Mutating a nanobody against an XRE family regulator

The surface covered by the starting nanobody was a largely helical patch on an XRE family transcriptional regulator from Comamonadaceae. Leucines and other nonpolar residues lay alongside a polar stretch of helix, with the target's C-terminal tail nearby. All structures and binding effects described here were computed, and none has been checked by experiment.

Target sequence: MDNLKTRILGMKTEERDQLASSAGTTRGLLNQIAFGGKQIELGLADCFVALLPGLTLDGIPLTERARRQAKVRASAKRRRPAVAEAEQGV

Starting nanobody: QVQLQESGGGLVQAGGSLRLSCAVSGSISSMVKLDWYRQAPGKQRELVASLMVDFPPYYADSVKGRFTITRDNAKNTVYLQMNSLKPEDTAVYYCHALRPDRYRQGEFISYWGQGTQVTVSS

The two are predicted to dock like this:
Amino acid sequence: MDNLKTRILGMKTEERDQLASSAGTTRGLLNQIAFGGKQIELGLADCFVALLPGLTLDGIPLTERARRQAKVRASAKRRRPAVAEAEQGV
Amino acid sequence: QVQLQESGGGLVQAGGSLRLSCAVSGSISSMVKLDWYRQAPGKQRELVASLMVDFPPYYADSVKGRFTITRDNAKNTVYLQMNSLKPEDTAVYYCHALRPDRYRQGEFISYWGQGTQVTVSS
């Protein structure tokens, strides 16, 4: 299955730039993930899961803290859907 | 406020075509991701097609080559062209948009339409 590193490696420059912008991070960080073995925290991981179809946390290089946080979150309760019916408007 | 309104659903024979529209009351260009989901009776909602700026469109394997997602920025509308429809495409189709939260970096606001029924008969 695809993982975040493989997905980034397959992206063109403009796709990487758009991903970084959308996730509130930098192309430099994406390069560190793809080439440098960078692990990321749960907040940024959740952004990538929201943005990239088919990606799950299992495919993301998480820090040890993020792995523990994800386990606690999963065992406490099933996550509520991230796409609950939103209010119509801002 | 942002509202999403789907239209274009209905009853169609297998092999036929439908075009779904989703009108966005806000600016469509402020969305980082525009999606179509569907939900068949007794099943979980599934992602069908997705647009993100500078990415090629994404399609679920079950619809690749038959469905096309497009956007019209001037009309603030996203479309789903559905060709070669099959009975298994029968579902409620939902428009979805993801916008960056203006005040909380790295978070998103999710907007959903009400859904439009698509029924494909044999």
């Amino acid at each position: 299955m695809d993982n975040l590193k493989t997905r980034i490696l397959g992206m063109k420059t403009e796709e990487r730039d758009q991903l970084a912008s959308s996730a509130g991070t930098t192309r430099g960080l994406l390069n560190q993930i793809a080439f440098g073995g960078k692990q990321i925290e749960l907040g940024l991981a959740d952004c990538f899961v929201a943005l990239l179809p088919g990606l799950t946390l299992d495919g993301i290089p998480l820090t040890e803290r993020a792995r523990r946080q994800a386990k606690v979150r999963a065992s406490a309760k099933r996550r509520r859907p991230a796409v609950a019916e939103a209010e119509q408007g801002v | 406020q942002v509202q999403l309104q789907e239209s274009g659903g209905g009853l169609v024979q297998a092999g036929g075509s439908l075009r779904l529209s989703c009108a966005v009351s806000g600016s469509i260009s402020s969305m980082v991701k525009l999606d179509w989901y569907r939900q068949a009776p007794g099943k979980q909602r599934e992602l069908v097609a997705s647009l993100m700026v500078d990415f090629p469109p994404y399609y679920a394997d079950s619809v690749k080559g038959r469905f096309t997602i497009t956007r019209d920025n001037a009309k603030n509308t996203v479309y789903l062209q559905m060709n070669s429809l099959k009975p298994e495409d029968t579902a409620v189709y939902y428009c979805h948009a993801l916008r960056p939260d203006r005040y909380r970096q790295g978070e998103f606001i999710s907007y959903w339409g009400q859904g439009t029924q698509v029924t494909v008969s044999s």

Numbering is sequential along each chain, with no antibody scheme. Every mutation was in the nanobody, made on the current lead and compared with it.

The first round, M52K in CDR2, was predicted to weaken binding greatly. The methionine had rested against the target's L19 and L51, and with lysine the model found no reliable placement for the nanobody. Burying a charge between leucines was probably too costly.

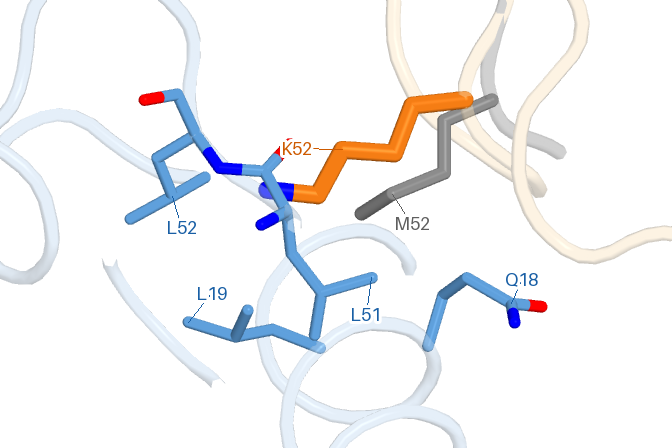
M52K overlaid on the earlier pose near target Q18, L19, L51 and L52, with the old side chain gray, the new one orange and target residues blue. Here and below, any dashes link polar atoms that lie close in one sampled model; the text goes by what most predictions agree on, which may be fewer bonds.

With S110A in CDR3, predicted binding was stronger, and the variant became the current lead. Serine had only grazed V83 and A86 in the target's tail. Alanine lay against E85 and made backbone hydrogen bonds with A84 and A86, so the gain may have come from closer main-chain pairing.

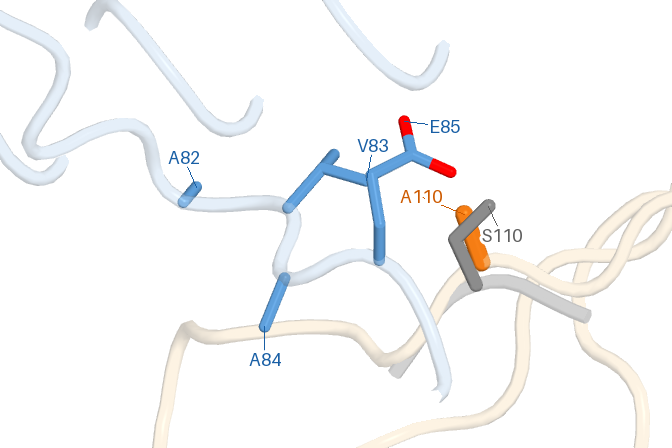
S110A beside target A82, V83, A84 and E85.

Next came V32Q in CDR1 with Y58I in CDR2, a pair computed to be highly unfavorable. The valine had brushed the target's S22 and L51, while the tyrosine had lain against its P53. No dependable pose remained, and the round could not apportion the loss between the mutations.

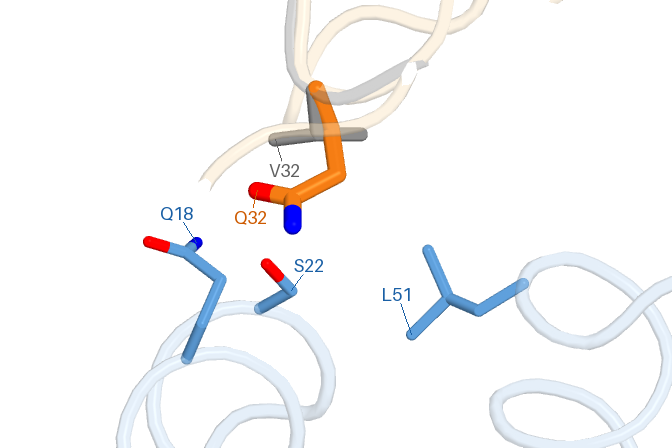
V32Q superimposed on the earlier pose, with target Q18, S22 and L51.

L98K in CDR3 was predicted to destabilize the complex severely. Leucine had contacted the target's A50 and V83, neither of which can compensate a charge. That mismatch may be why the lysine variant could not be placed with confidence.

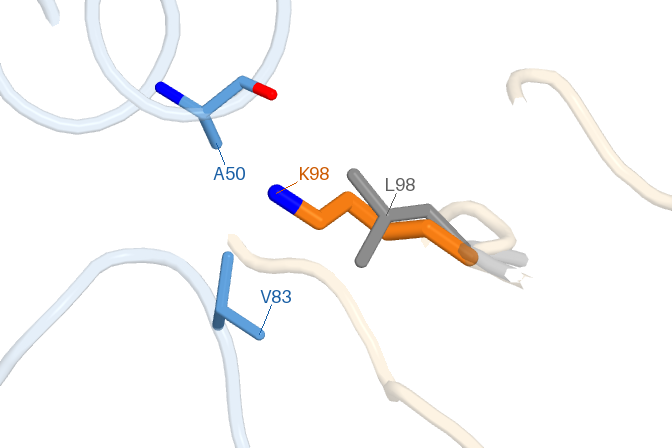
L98K laid onto the earlier pose near target A50 and V83.

Y58M in CDR2 made predicted binding much weaker, leaving no trustworthy pose. Aromatic rings stack well on proline, and a flexible methionine, although hydrophobic, apparently could not replace the tyrosine's flat face on the target's P53.

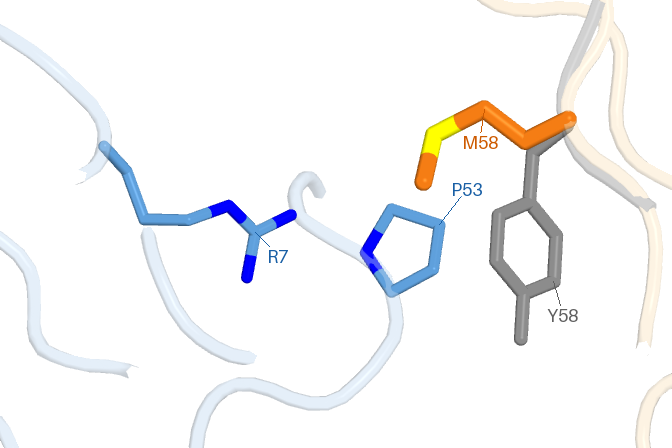
Y58M overlaid on the earlier pose beside target R7 and P53.

The CDR3 mutation F108T was far inferior by the score. Phenylalanine had reached the target's S22, C47, A50, L51 and V83, while its backbone hydrogen-bonded to A82 and A84. The threonine variant had no convincing pose, perhaps because a short, partly polar side chain left this greasy patch uncovered.

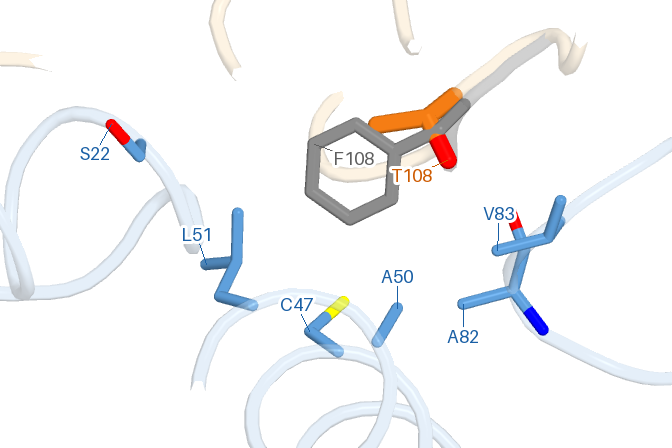
F108T on the earlier pose, among target S22, C47, A50, L51, A82 and V83.

One position along, I109T left predicted binding essentially unchanged and was not kept. Either side chain sat against the target's A86, suggesting little need for isoleucine's extra hydrophobicity. New contacts from the nanobody's V32 to target L51, and from its Q105 to target G24, brought no net gain.

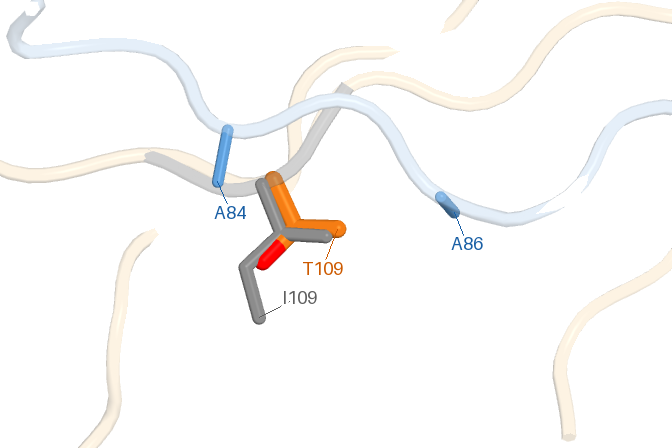
I109T next to target A84 and A86.

F55Y in CDR2 was predicted to weaken binding sharply. The phenylalanine had nestled among the target's M11, E15 and Q18, and adding just a hydroxyl left the pose uncertain. The site may have lacked room for that group, or a hydrogen-bond partner to offset its burial.

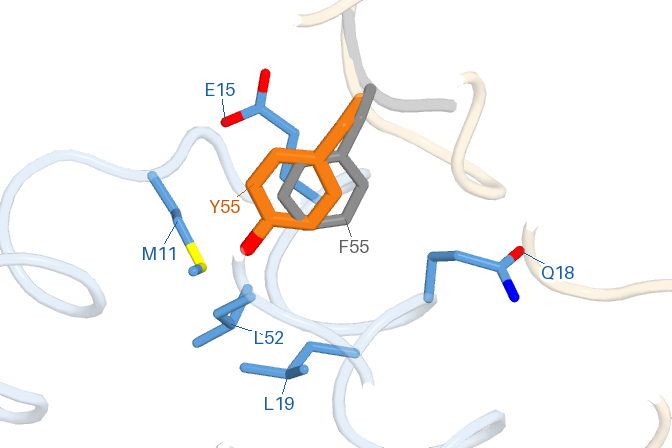
F55Y superimposed on the earlier pose, with target M11, E15, Q18, L19 and L52.

G106H in CDR3 was computed to be favorable and joined S110A in the current lead. Glycine had made only glancing contact with the target's A23, C47 and A82. Histidine lay against L44 and C47 and hydrogen-bonded to the backbone of A23, plausibly filling space that glycine had left empty.

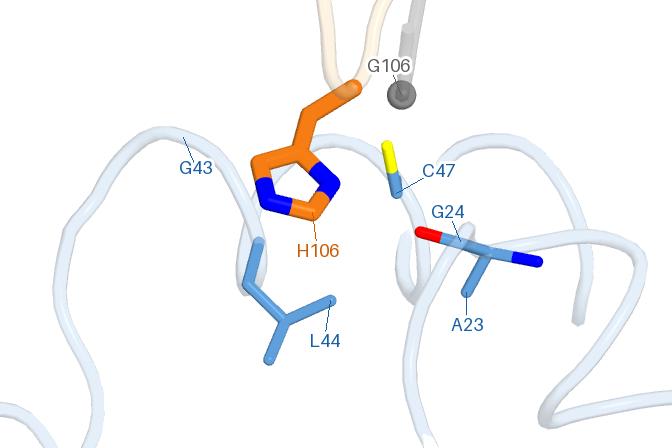
G106H among target A23, G24, G43, L44 and C47.

The following round combined D54A in CDR2 with E107A in CDR3. Together they were predicted to stabilize the complex, and both were carried forward. A54 kept the aspartate's contact with the target's E14 and added Q18, while A107 largely withdrew from target A82. The nanobody's R104 also gained a hydrogen bond to the backbone of target P81. Removing an acid beside E14 could have relieved repulsion, but neither mutation was tested alone.

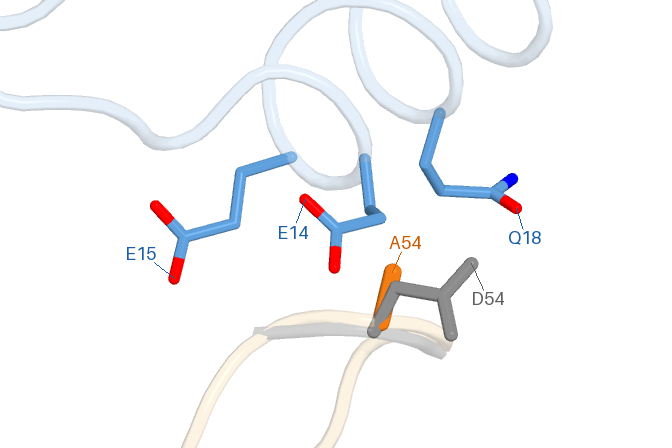
D54A beside target E14, E15 and Q18.

With F108R in CDR3, predicted binding was weaker. Arginine retained only the target's C47 from phenylalanine's broad footprint, and the backbone bonds to the tail disappeared. The pose shifted, drawing the nanobody's Q105 and H106 to target G24 and T25 respectively, while its R104 and I109 lost their tail contacts. A charged group seemed a poor fit for this nonpolar patch.

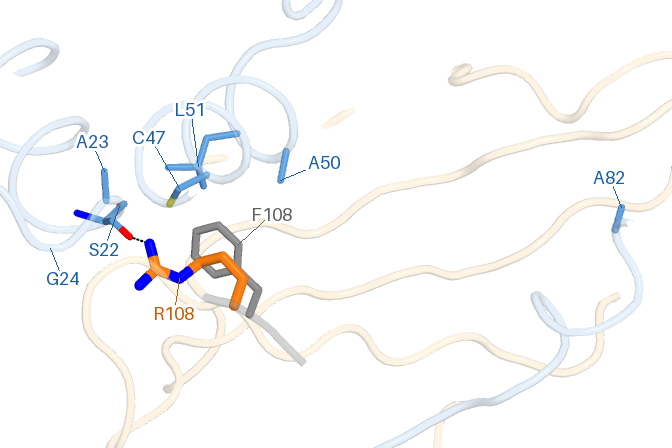
F108R with target S22, A23, G24, C47, A50, L51 and A82.

K33W in CDR1 was computed to be strongly unfavorable. The lysine had leaned on the target's L51, presumably through its aliphatic stem. Tryptophan might seem a natural partner for leucine, yet no credible pose emerged, possibly because its rigid rings were too bulky.

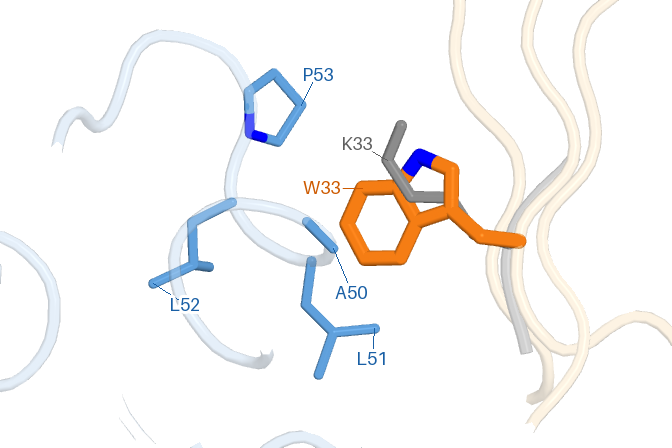
K33W near target A50, L51, L52 and P53.

H106Y in CDR3 made little difference to predicted binding, so histidine stayed. Tyrosine contacted the target's G43 and L44, giving up G24, C47 and the hydrogen bond to A23, while the nanobody's F108 lost target S22. That hydrogen bond thus looked replaceable, and a ring against L44 was what the two residues shared.

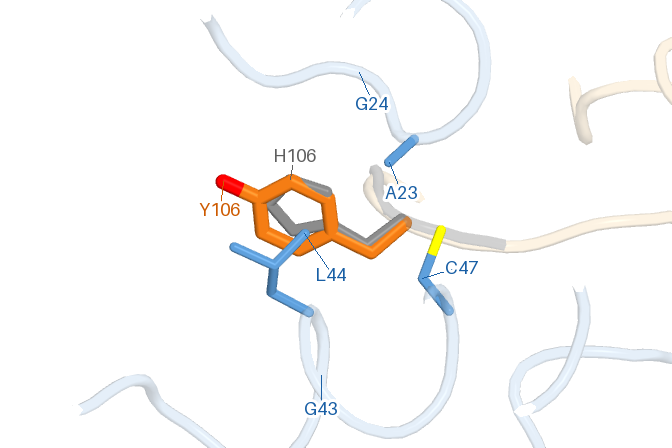
H106Y among target A23, G24, G43, L44 and C47.

V53I in CDR2 with A107I in CDR3 was about level by the score and was set aside. I53 met the target's Q18 as valine had, and I107 restored packing on target A82. Any benefit may have been offset, since the nanobody's R104 lost its bond to target P81 and its H106 slipped off target G24.

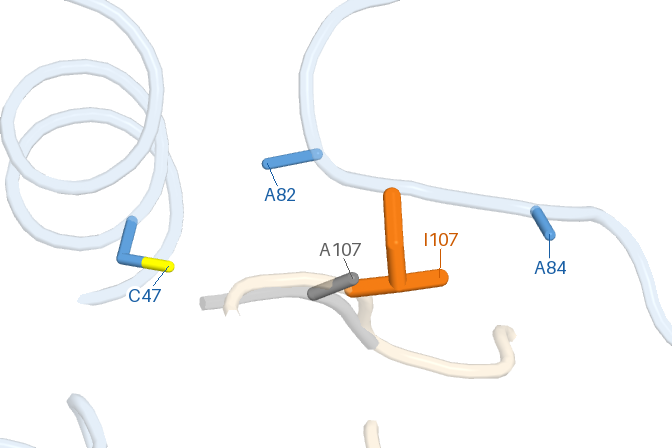
A107I beside target C47, A82 and A84.

Pairing Y58K in CDR2 with I109W in CDR3 gave much weaker predicted binding. Tryptophan widened the tail contact from the target's A86 to include A84 and E85, but lysine replaced the ring on target P53 with a positive charge close to target R7. That repulsion and the earlier Y58M result made Y58K the likelier cause, though this round did not isolate it.

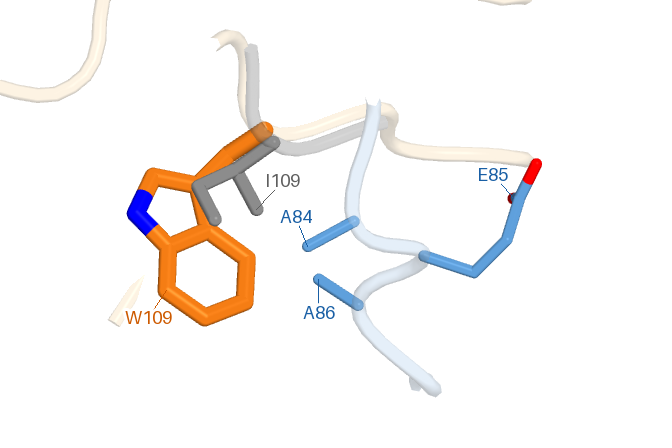
I109W alongside target A84, E85 and A86.

V53Y in CDR2 and L98V in CDR3 were together predicted to destabilize the complex. Y53 still lay on the target's Q18, but the shorter V98 no longer held target A50, and the nanobody's H106 lost target G24. Reduced reach at position 98 was a reasonable explanation, although the tyrosine could also have contributed.

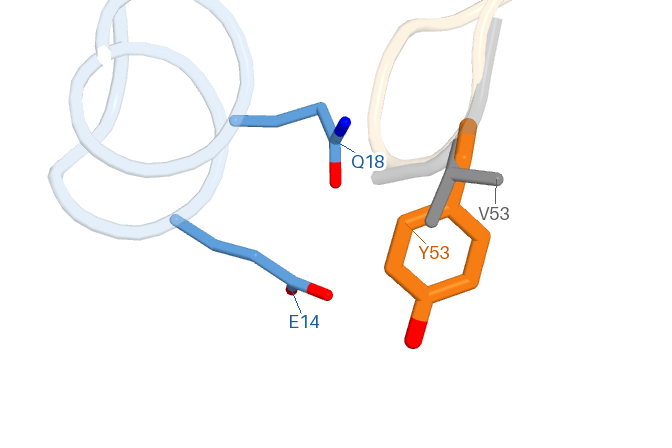
V53Y near target E14 and Q18.

P56K in CDR2 was computed to be roughly neutral and was not retained. Like proline, the lysine scarcely reached the target's E15. An opposite charge nearby offered no apparent benefit without close contact.

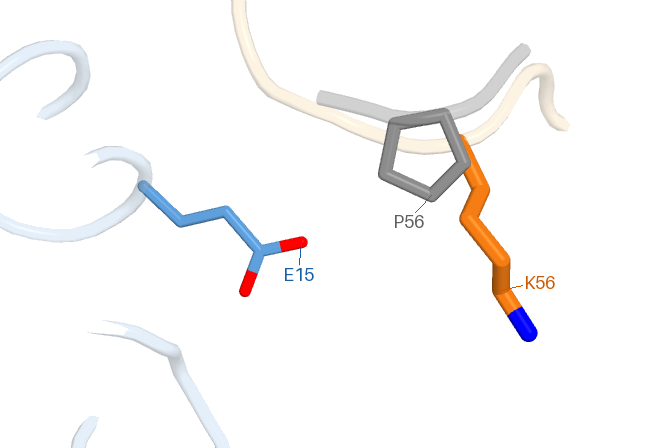
P56K beside target E15.

F108L in CDR3 was predicted to strengthen binding and entered the current lead. Leucine kept only the target's C47 and L51, and both its backbone bonds to the tail and the bond from nanobody R104 to target P81 were gone. In exchange, the nanobody's Q105 and H106 hydrogen-bonded to the backbone of target G24, and its M52 packed against target L19. Unlike threonine or arginine, leucine offered a substantial, wholly nonpolar side chain, and being smaller than phenylalanine it may have let the loops settle closer.

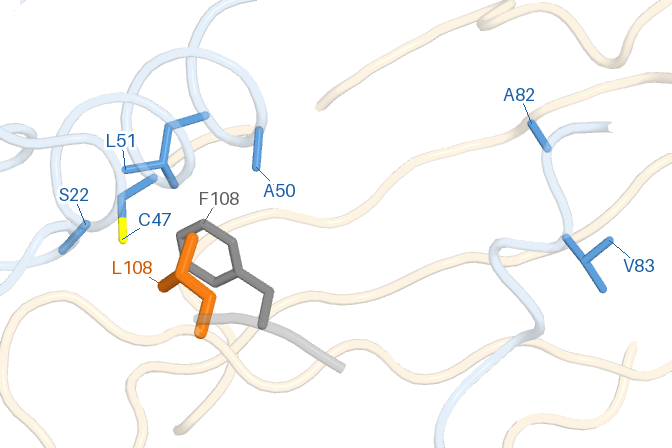
F108L among target S22, C47, A50, L51, A82 and V83.

V53N in CDR2 with A110Y in CDR3 left predicted binding about the same, and neither was kept. Asparagine added a hydrogen bond to the existing contact with the target's Q18. Tyrosine reached target A50, whereas A110 by then had no persistent contact. The nanobody's L108 lost target L51, which may have canceled these gains.

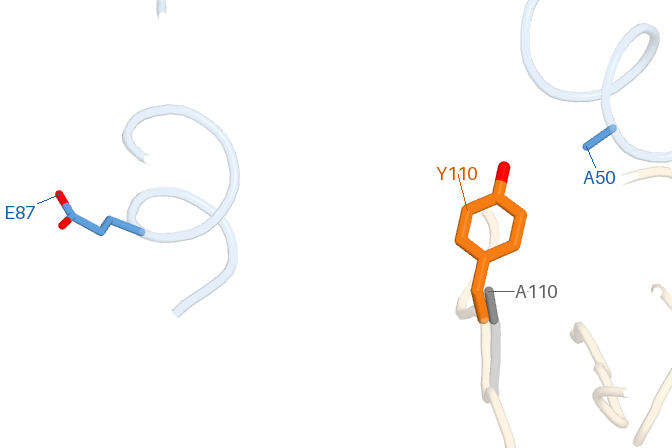
A110Y with target A50 and E87.

The best design overall was the one reached with F108L, carrying D54A, G106H, E107A, F108L and S110A. Its predicted binding was far stronger than that of the starting nanobody, and its interface was modeled with confidence.

Final nanobody: QVQLQESGGGLVQAGGSLRLSCAVSGSISSMVKLDWYRQAPGKQRELVASLMVAFPPYYADSVKGRFTITRDNAKNTVYLQMNSLKPEDTAVYYCHALRPDRYRQHALIAYWGQGTQVTVSS

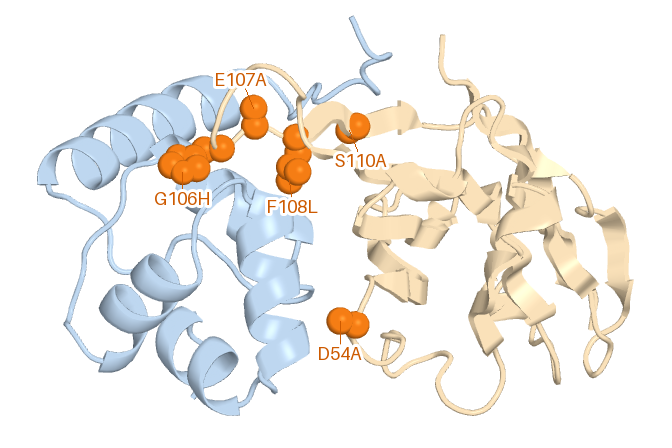
The whole final complex, with the target pale blue, the nanobody pale orange and side chains that differ from the start as orange spheres.

The predictions favored close nonpolar coverage of the target's L19, C47, A50 and L51, supplied by the nanobody's M52, L98 and L108, with its slender K33 alongside. They also favored phenylalanine at nanobody position 55 against target M11, E15 and L52, tyrosine at 58 on target P53, and histidine or tyrosine at 106 against target L44. At the rim, hydrogen bonds to the target's G24 backbone accompanied the best design, and alanine at nanobody 54 was favored when paired with alanine at 107. Nanobody positions 53, 56 and 109 appeared more permissive, and the tail contacts did not persist.

The changes to avoid, on these predictions, were a charge at nanobody 52, 98 or 108, a small polar residue at 108, loss of the ring at 58, a hydroxyl on F55 and tryptophan at 33. Above all, the modeled target favored hydrophobic side chains sized to fit its nonpolar patch.